The target is a CARD domain-containing protein from Percomorphaceae, and the binder is a nanobody of 113 residues. All structures and rankings here are computer predictions of binding, not measurements.

Target sequence: MFAHRRLLDVRASFIDGVSEPVLKSLLDHLLEKKVIAECEIDDIKGIWSKSDKARSVIDLVRNKGEAASSIMIEFLCEKDPFFSEHLGLNI

Starting design: DVQLVESGGGLVQPGGSLRLSCAASESIAGINSMAWYRQGPGEQRELVAVIYSSLSAKYADSVKGRFTISRDNAKNMVYLLMSNLRPEDTAVYYCNRLRRGPWGQGTQVTVSS

A model of the two together, with the target as the first chain:
């Protein structure tokens, strides 16, 4: 199954359930892997709500394609395995 | 793929202890995350514990304080020490990488008086 589709399938649950520390670590990882740029990080940091940050991040990653989406899935499965299990990403 | 063989299950009374073992066919030193899963009767397979190459571990809430995961990279072994066992811990236990792949036969743990 395509990675961007997997992220779409879990989108609502990710937004509702991701923790602030995991979201911050995800952003750092995406920057390190050059999935997102500094300007995109700055835009996301300006968002006040955790849920709206999470929404922005998952939609940005999905729209960047398969490689970006796979990087996010791999990160979540390693960093927050019980959340990823809850989302159904550990398959 | 790394082949993984689970062992150490059995029949035990509530409050008892078991130590499960997982023998890998190849080196696990390069695998960051190793895990134990379990599947009870009529249930879906669920993640129980994860151990990272740093030796830090994470646990399902249902087993925190009772189960301990460990790994021995030199022996290519992963362990699950289960204490204060309850009937709801009855399941087939599987060892694997966090990434899903082929599953072994597992090892049956039955907690019953």
């Amino acid at each position: 199954m395509f990675a961007h589709r997997r992220l779409l399938d879990v989108r609502a649950s990710f937004i509702d359930g991701v923790s602030e520390p995991v979201l911050k670590s995800l952003l750092d990882h995406l920057l390190e892997k050059k999935v997102i740029a500094e300007c995109e990080i700055d835009d996301i940091k300006g968002i006040w709500s955790k849920s709206d940050k999470a929404r922005s991040v998952i939609d940005l990653v999905r729209n960047k394609g398969e490689a970006a989406s796979s990087i996010m899935i791999e990160f979540l499965c390693e960093k927050d395995p019980f959340f990823s299990e809850h989302l159904g990403l550990n398959i | 793929d790394v082949q993984l063989v689970e062992s150490g299950g059995g029949l035990v009374q509530p409050g008892g202890s078991l130590r499960l073992s997982c023998a890998a066919s190849e080196s696990i030193a390069g695998i960051n995350s190793m895990a134990w899963y379990r599947q009870g009767p009529g249930e879906q397979r669920e993640l129980v514990a994860v151990i990272y190459s740093s030796l830090s571990a994470k646990y399902a809430d249902s087993v925190k304080g009772r189960f301990t995961i460990s790994r021995d990279n030199a022996k290519n072994m992963v362990y699950l020490l289960m204490s204060n066992l309850r009937p709801e811990d009855t399941a087939v236990y599987y060892c694997n990488r966090l990434r899903r792949g082929p599953w072994g036969q597992g090892t049956q743990v039955t907690v019953s008086s």

Numbering runs sequentially along each chain, without an antibody scheme. The nanobody sits against a largely helical stretch near the target's C-terminus. From CDR1, Asn32 and Ser33 hydrogen-bond to target Glu78. From CDR2, Tyr52 packs against Glu78 and bonds to its backbone, while Lys58 bonds to the backbone of target Lys79. Binder Leu47, Val50, Lys58 and Leu98 surround target Pro81. Framework residues Leu47 and Ala60 rest on target Phe82, with Leu47 also touching Glu85. In CDR3, Arg99 and Arg100 form salt bridges with target Glu74 and Glu85, respectively. This is the first working design.

Problem: How does p.Lys58Glu, in CDR2, compare with the working design?

Solution: It ranks far worse. Lysine donates a hydrogen bond to the target's Lys79 backbone and lies against Pro81, whereas the variant has no reliable placement. Glutamate cannot donate that bond, and its charge probably suits this acidic surface poorly.

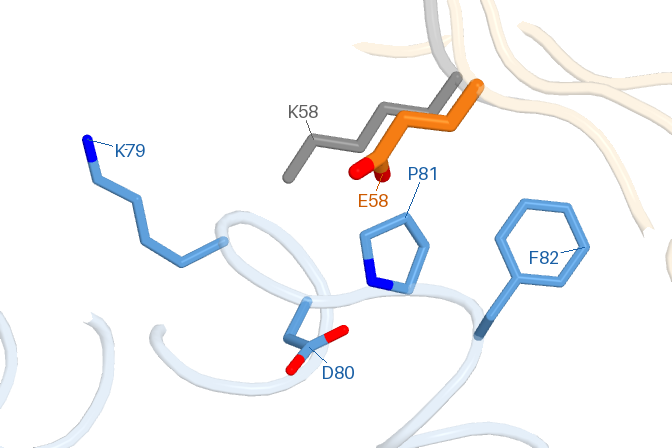
Binder p.Lys58Glu near target Lys79, Pro81 and Phe82, with the old side chain gray, the new one orange and target residues blue. In every panel, a dashed line is a polar contact in that particular model; the text counts only contacts that most of the models share.

Problem: What does p.Arg99Gly do in CDR3?

Solution: The design ranks worse, and its position becomes uncertain. Glycine has no side chain to pair with target Glu74, and it may also loosen the loop.

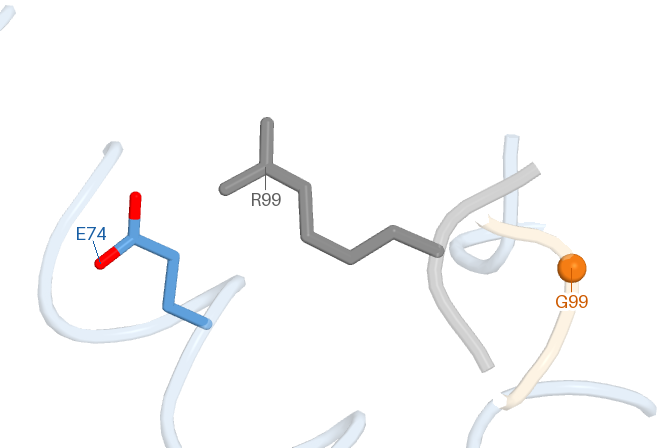
Binder p.Arg99Gly beside target Glu74.

Problem: How does p.Asn32Pro/p.Lys58Asp/p.Arg100Trp fare?

Solution: Far worse, with no dependable binding mode. The edits replace side chains that bond to target Glu78, Lys79 and Glu85. An acid at 58 echoes the first step, but no edit can be singled out.

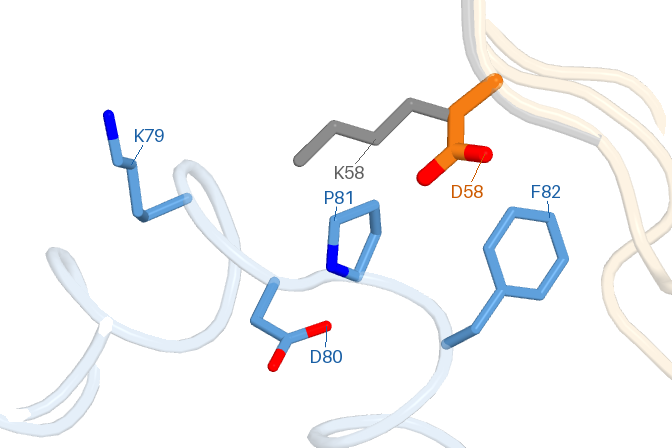
Binder p.Lys58Asp, overlaid on the earlier pose, near target Lys79, Pro81 and Phe82.

Problem: Where does p.Ser33Lys/p.Val50Thr/p.Arg100Val rank?

Solution: It ranks far worse and cannot be placed with confidence. The small hydroxyl bonded to target Glu78 gives way to a long chain, a polar group arrives beside Pro81, and the charge facing Glu85 disappears. Any of these could contribute.

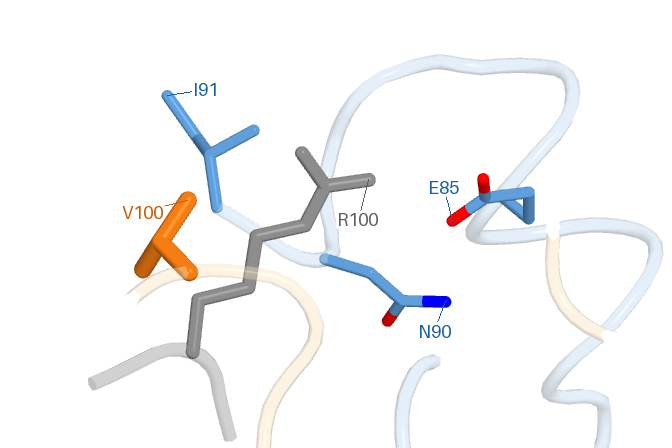
Binder p.Arg100Val, overlaid on the earlier pose, near target Glu85, Asn90 and Ile91.

Problem: What follows from p.Asn32Gly/p.Ser33Ala/p.Leu98Phe?

Solution: The ranking is worse, and the pose is unresolved. Both CDR1 positions lose the side-chain groups that bond to target Glu78, while a bulkier ring replaces the leucine on Pro81. Lost bonding and crowding are both plausible.

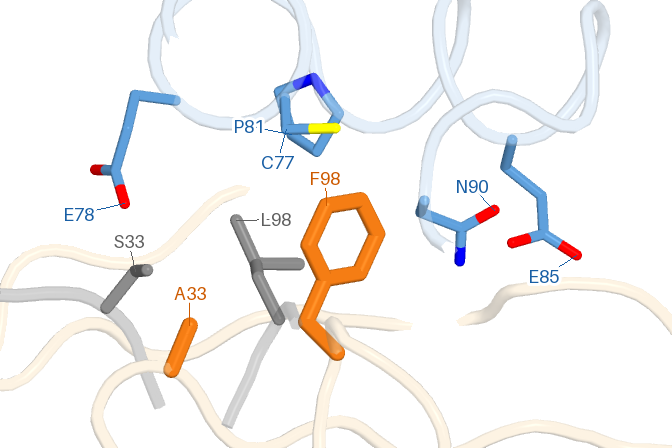
Binder p.Leu98Phe/p.Ser33Ala with target Glu78, Pro81 and Asn90.

Problem: How does p.Arg100Leu, in CDR3, compare?

Solution: It ranks better and becomes the working design. The salt bridge to target Glu85 goes, and leucine makes no lasting contact in its place, so the contacts do not explain the gain.

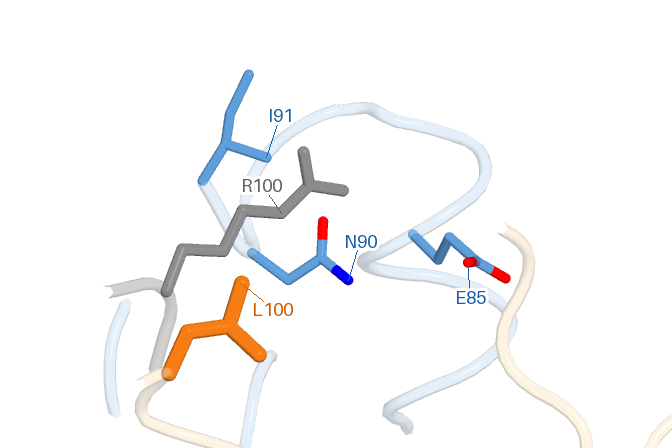
Binder p.Arg100Leu near target Glu85, Asn90 and Ile91.

Problem: With Leu100 in place, what does p.Tyr52Arg do in CDR2?

Solution: This variant ranks worse. Arginine keeps the hydrogen bond to the target's Glu78 backbone but loses the ring's packing there, a possible cost in this setting. Binder Leu47 trades a backbone hydrogen bond to target Glu85 for packing, and binder Arg99 approaches the like charge of target Arg6.

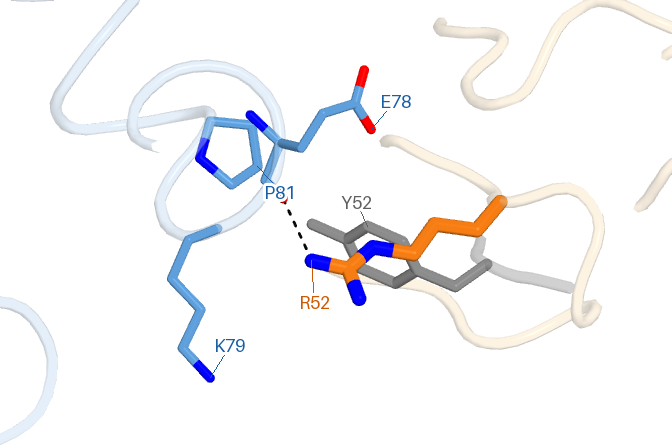
Binder p.Tyr52Arg near target Glu78, Lys79 and Pro81.

Problem: How does p.Ser33Pro/p.Arg99Pro/p.Leu100Ile fare?

Solution: It ranks far worse, without a settled pose. The prolines remove partners for target Glu78 and Glu74 and may distort their loops. Position 100 has little contact to lose, though its share is unknown.

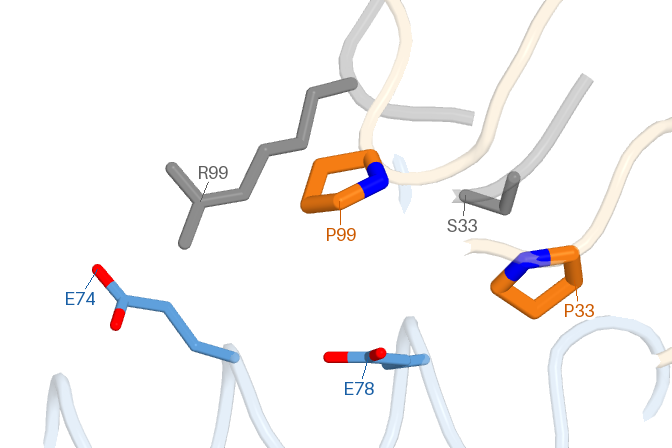
Binder p.Arg99Pro/p.Ser33Pro with target Glu74 and Glu78.

Problem: What is the effect of p.Tyr52Phe?

Solution: The result is worse. The ring still packs on target Glu78, but without the hydroxyl its bond to that backbone disappears, suggesting that a donor helps here. Binder Leu47 and Arg99 shift as they do with p.Tyr52Arg, while Leu98 gains contact with target Asn90 and Lys58 leaves target Phe82.

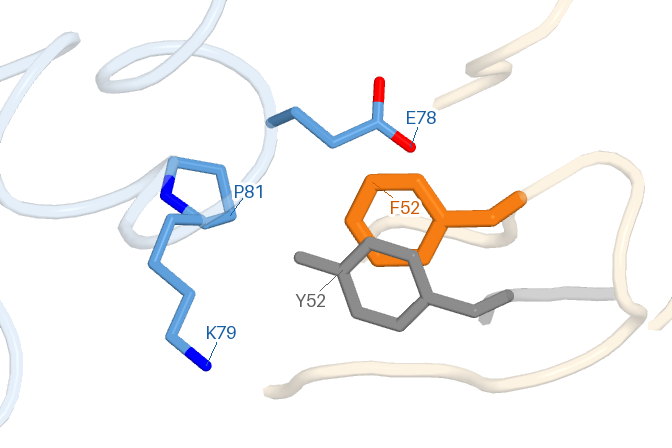
Binder p.Tyr52Phe near target Glu78, Lys79 and Pro81.

Problem: Where does p.Lys58Val rank?

Solution: Worse than the working design. There, lysine bonds to the target's Lys79 backbone and packs against Pro81 and Phe82. The shorter, nonpolar valine keeps only Phe82, and nothing appears to make up the loss.

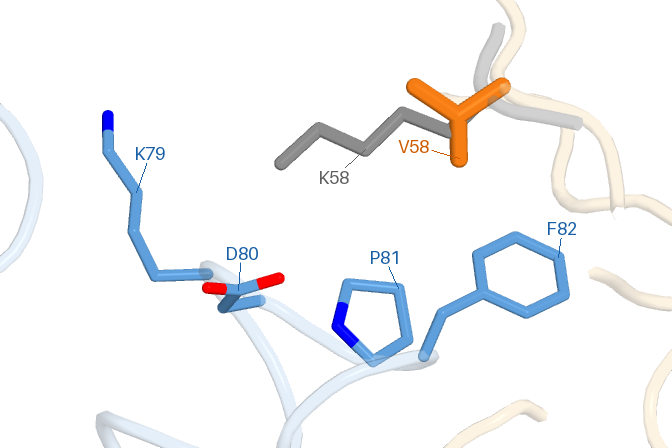
Binder p.Lys58Val near target Lys79, Pro81 and Phe82.

Problem: What comes of p.Asn32Tyr/p.Ser33Glu/p.Tyr52Pro?

Solution: A far worse ranking, and no trustworthy placement. All the edited positions hydrogen-bond to target Glu78 in the working design. Glutamate may repel that residue, proline cannot donate a bond, and tyrosine adds bulk, but these effects are not separated.

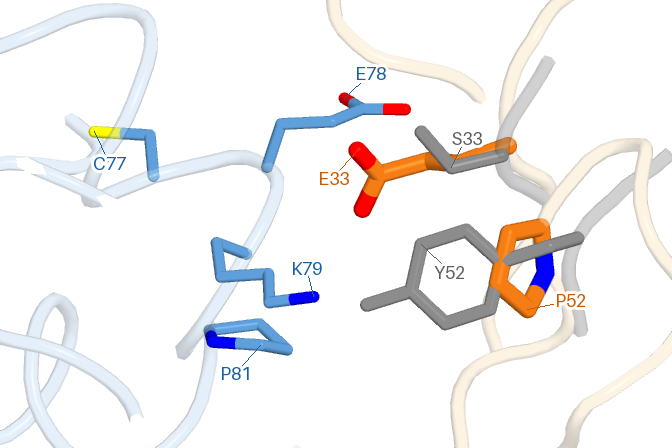
Binder p.Tyr52Pro/p.Ser33Glu, overlaid on the earlier pose, near target Glu78 and Lys79.

Problem: How does p.Tyr52Arg/p.Lys58Val/p.Leu100Arg compare?

Solution: It ranks far better and becomes the working design. Arg52 bonds to the target backbone at both Glu78 and Lys79, and Val58 packs against Pro81 and Phe82. The restored Arg100 forms a salt bridge with target Glu85 and a backbone-to-backbone hydrogen bond with Asn90. Binder Leu98 also reaches Asn90, Leu47 swaps its Glu85 bond for packing, and Arg99 nears target Arg6.

Each CDR2 edit ranks worse alone, and Arg100 earlier ranks below leucine, so the gain belongs to the combination. Plausibly Arg52 takes over the Lys79 bond from Lys58, leaving valine to cover the hydrophobic patch.

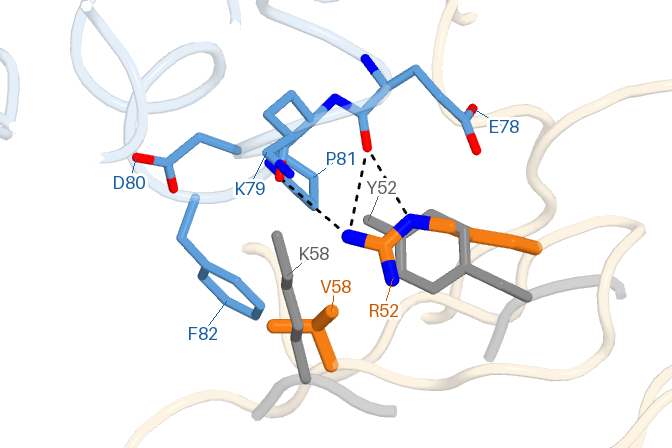
Binder p.Lys58Val/p.Tyr52Arg with target Glu78, Lys79, Pro81 and Phe82.

Problem: On this new background, what does p.Arg100Glu do?

Solution: The design ranks far worse. A salt bridge with target Glu85 becomes a meeting of negative charges, and repulsion is a likely cause. Glu100 packs against target Ile91, but both it and binder Leu98 lose their hold on Asn90.

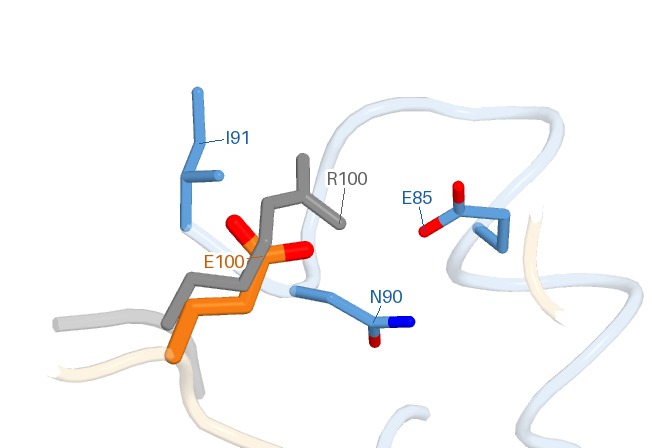
Binder p.Arg100Glu near target Glu85, Asn90 and Ile91.

Problem: How does p.Asn32Tyr/p.Val50Trp/p.Arg52Asp fare?

Solution: It ranks far worse, and its docking is uncertain. Asn32 only grazes target Glu78 by now. Tryptophan may crowd target Pro81, and aspartate cannot replace arginine as a donor to the Glu78 and Lys79 backbone, though neither is tested alone.

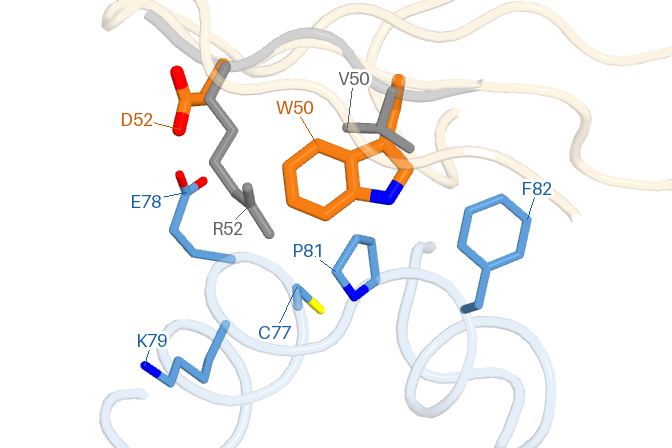
Binder p.Arg52Asp/p.Val50Trp, overlaid on the earlier pose, near target Glu78, Lys79 and Pro81.

Problem: What happens with p.Val50Ser/p.Val58Trp/p.Tyr59Trp, all in CDR2?

Solution: The ranking is far worse, with no clear pose. One valine on target Pro81 becomes polar and the other much larger, while Tyr59, which just brushes Phe82, also grows. Together they may spoil the fit over this patch.

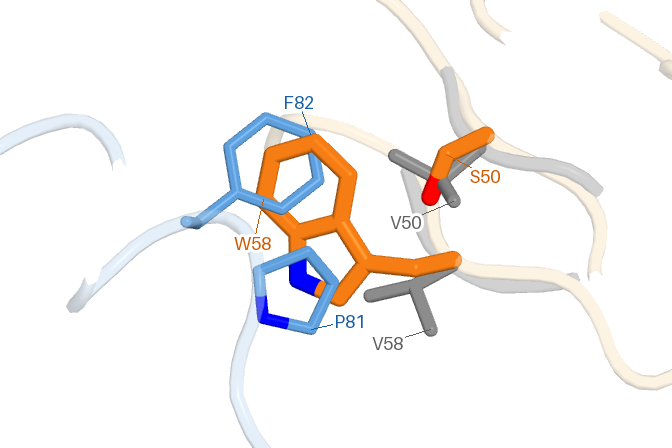
Binder p.Val58Trp/p.Val50Ser, overlaid on the earlier pose, with target Pro81 and Phe82.

Problem: Where does p.Val58Ile/p.Tyr59Leu/p.Arg99Lys rank?

Solution: Far worse than the working design. Ile58 still packs on target Pro81 and Phe82, and position 59 remains marginal. Arg99, despite lying near target Arg6, rests against Cys77 and Asn90 and bonds to the Ile91 backbone. Lysine instead pairs with Glu74, and binder Leu98 and Arg100 lose Asn90. This release of the target's tail may be the cost, although no edit is isolated.

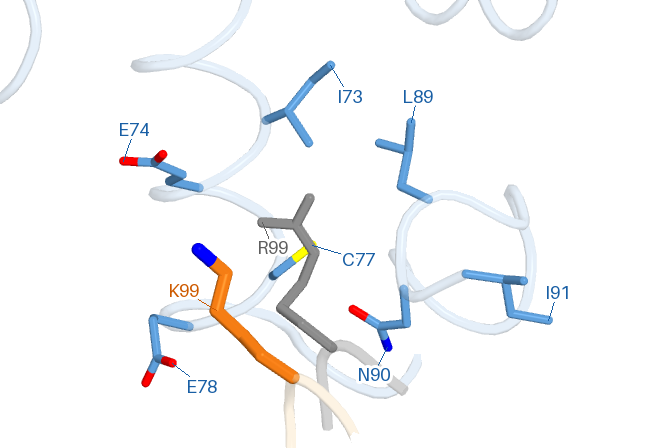
Binder p.Arg99Lys among target Glu74, Cys77, Asn90 and Ile91.

Problem: What follows from p.Arg52Leu/p.Tyr59Gly/p.Leu98Ile?

Solution: It ranks far worse and finds no convincing position. Leucine cannot supply arginine's bonds to target Glu78 and Lys79, glycine may loosen CDR2, and isoleucine changes the shape presented to target Pro81 and Asn90. Their shares are unknown.

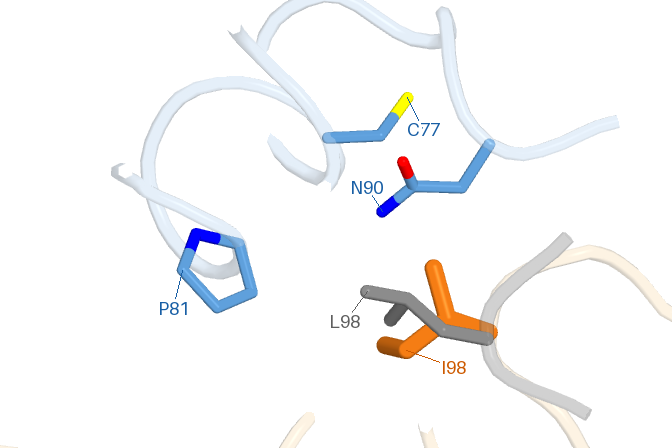
Binder p.Leu98Ile near target Cys77, Pro81 and Asn90.

Problem: How does p.Arg99Phe compare?

Solution: It ranks worse. The ring packs broadly on target Cys77, Pro81, Ser84, Glu85 and Ile91, and binder Leu47 regains its backbone bond to Glu85. However, the hydrogen bond to Ile91 goes, Arg100 loses its salt bridge, and both Arg100 and Leu98 lose Asn90. The added packing apparently does not repay these losses.

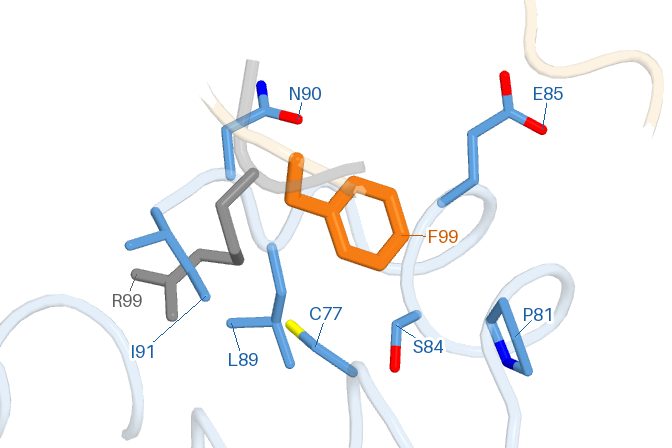
Binder p.Arg99Phe among target Cys77, Pro81, Ser84, Glu85 and Ile91.

The best design overall comes from the p.Tyr52Arg/p.Lys58Val/p.Leu100Arg step. With Arg100 restored, it differs from the start only by p.Tyr52Arg/p.Lys58Val. It ranks far better than the start, and its predicted interface is moderately confident.

Final design: DVQLVESGGGLVQPGGSLRLSCAASESIAGINSMAWYRQGPGEQRELVAVIRSSLSAVYADSVKGRFTISRDNAKNMVYLLMSNLRPEDTAVYYCNRLRRGPWGQGTQVTVSS

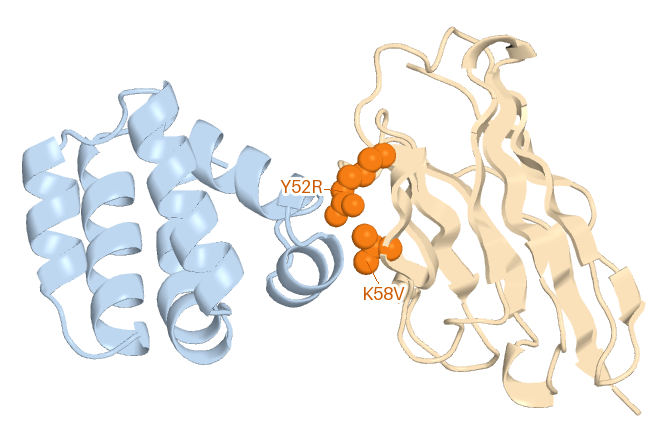
The final complex, target pale blue and binder pale orange, with side chains that differ from the start as orange spheres.

The predictions favor a binder with a hydrophobic center and hydrogen-bond donors around it. Target Pro81 and Phe82 are covered by modest nonpolar side chains: binder Leu47, Val50, Val58, Ala60 and Leu98. Ser33 bonds to target Glu78, and Arg52 reaches the backbone of Glu78 and Lys79. Arg52 and Val58 are favored together, alongside Arg100, rather than singly. In that setting, Arg99 and Arg100 hold the target's tail at Asn90 and Ile91, with Arg100 also pairing with Glu85.

The predictions argue against acidic side chains at binder positions 58 and 100, against removing the donor at 52, and against replacing Arg99, even with a ring that packs widely. Prolines in the contacting loops and bulky rings over Pro81 also look unfavorable, though that evidence comes only from combined edits.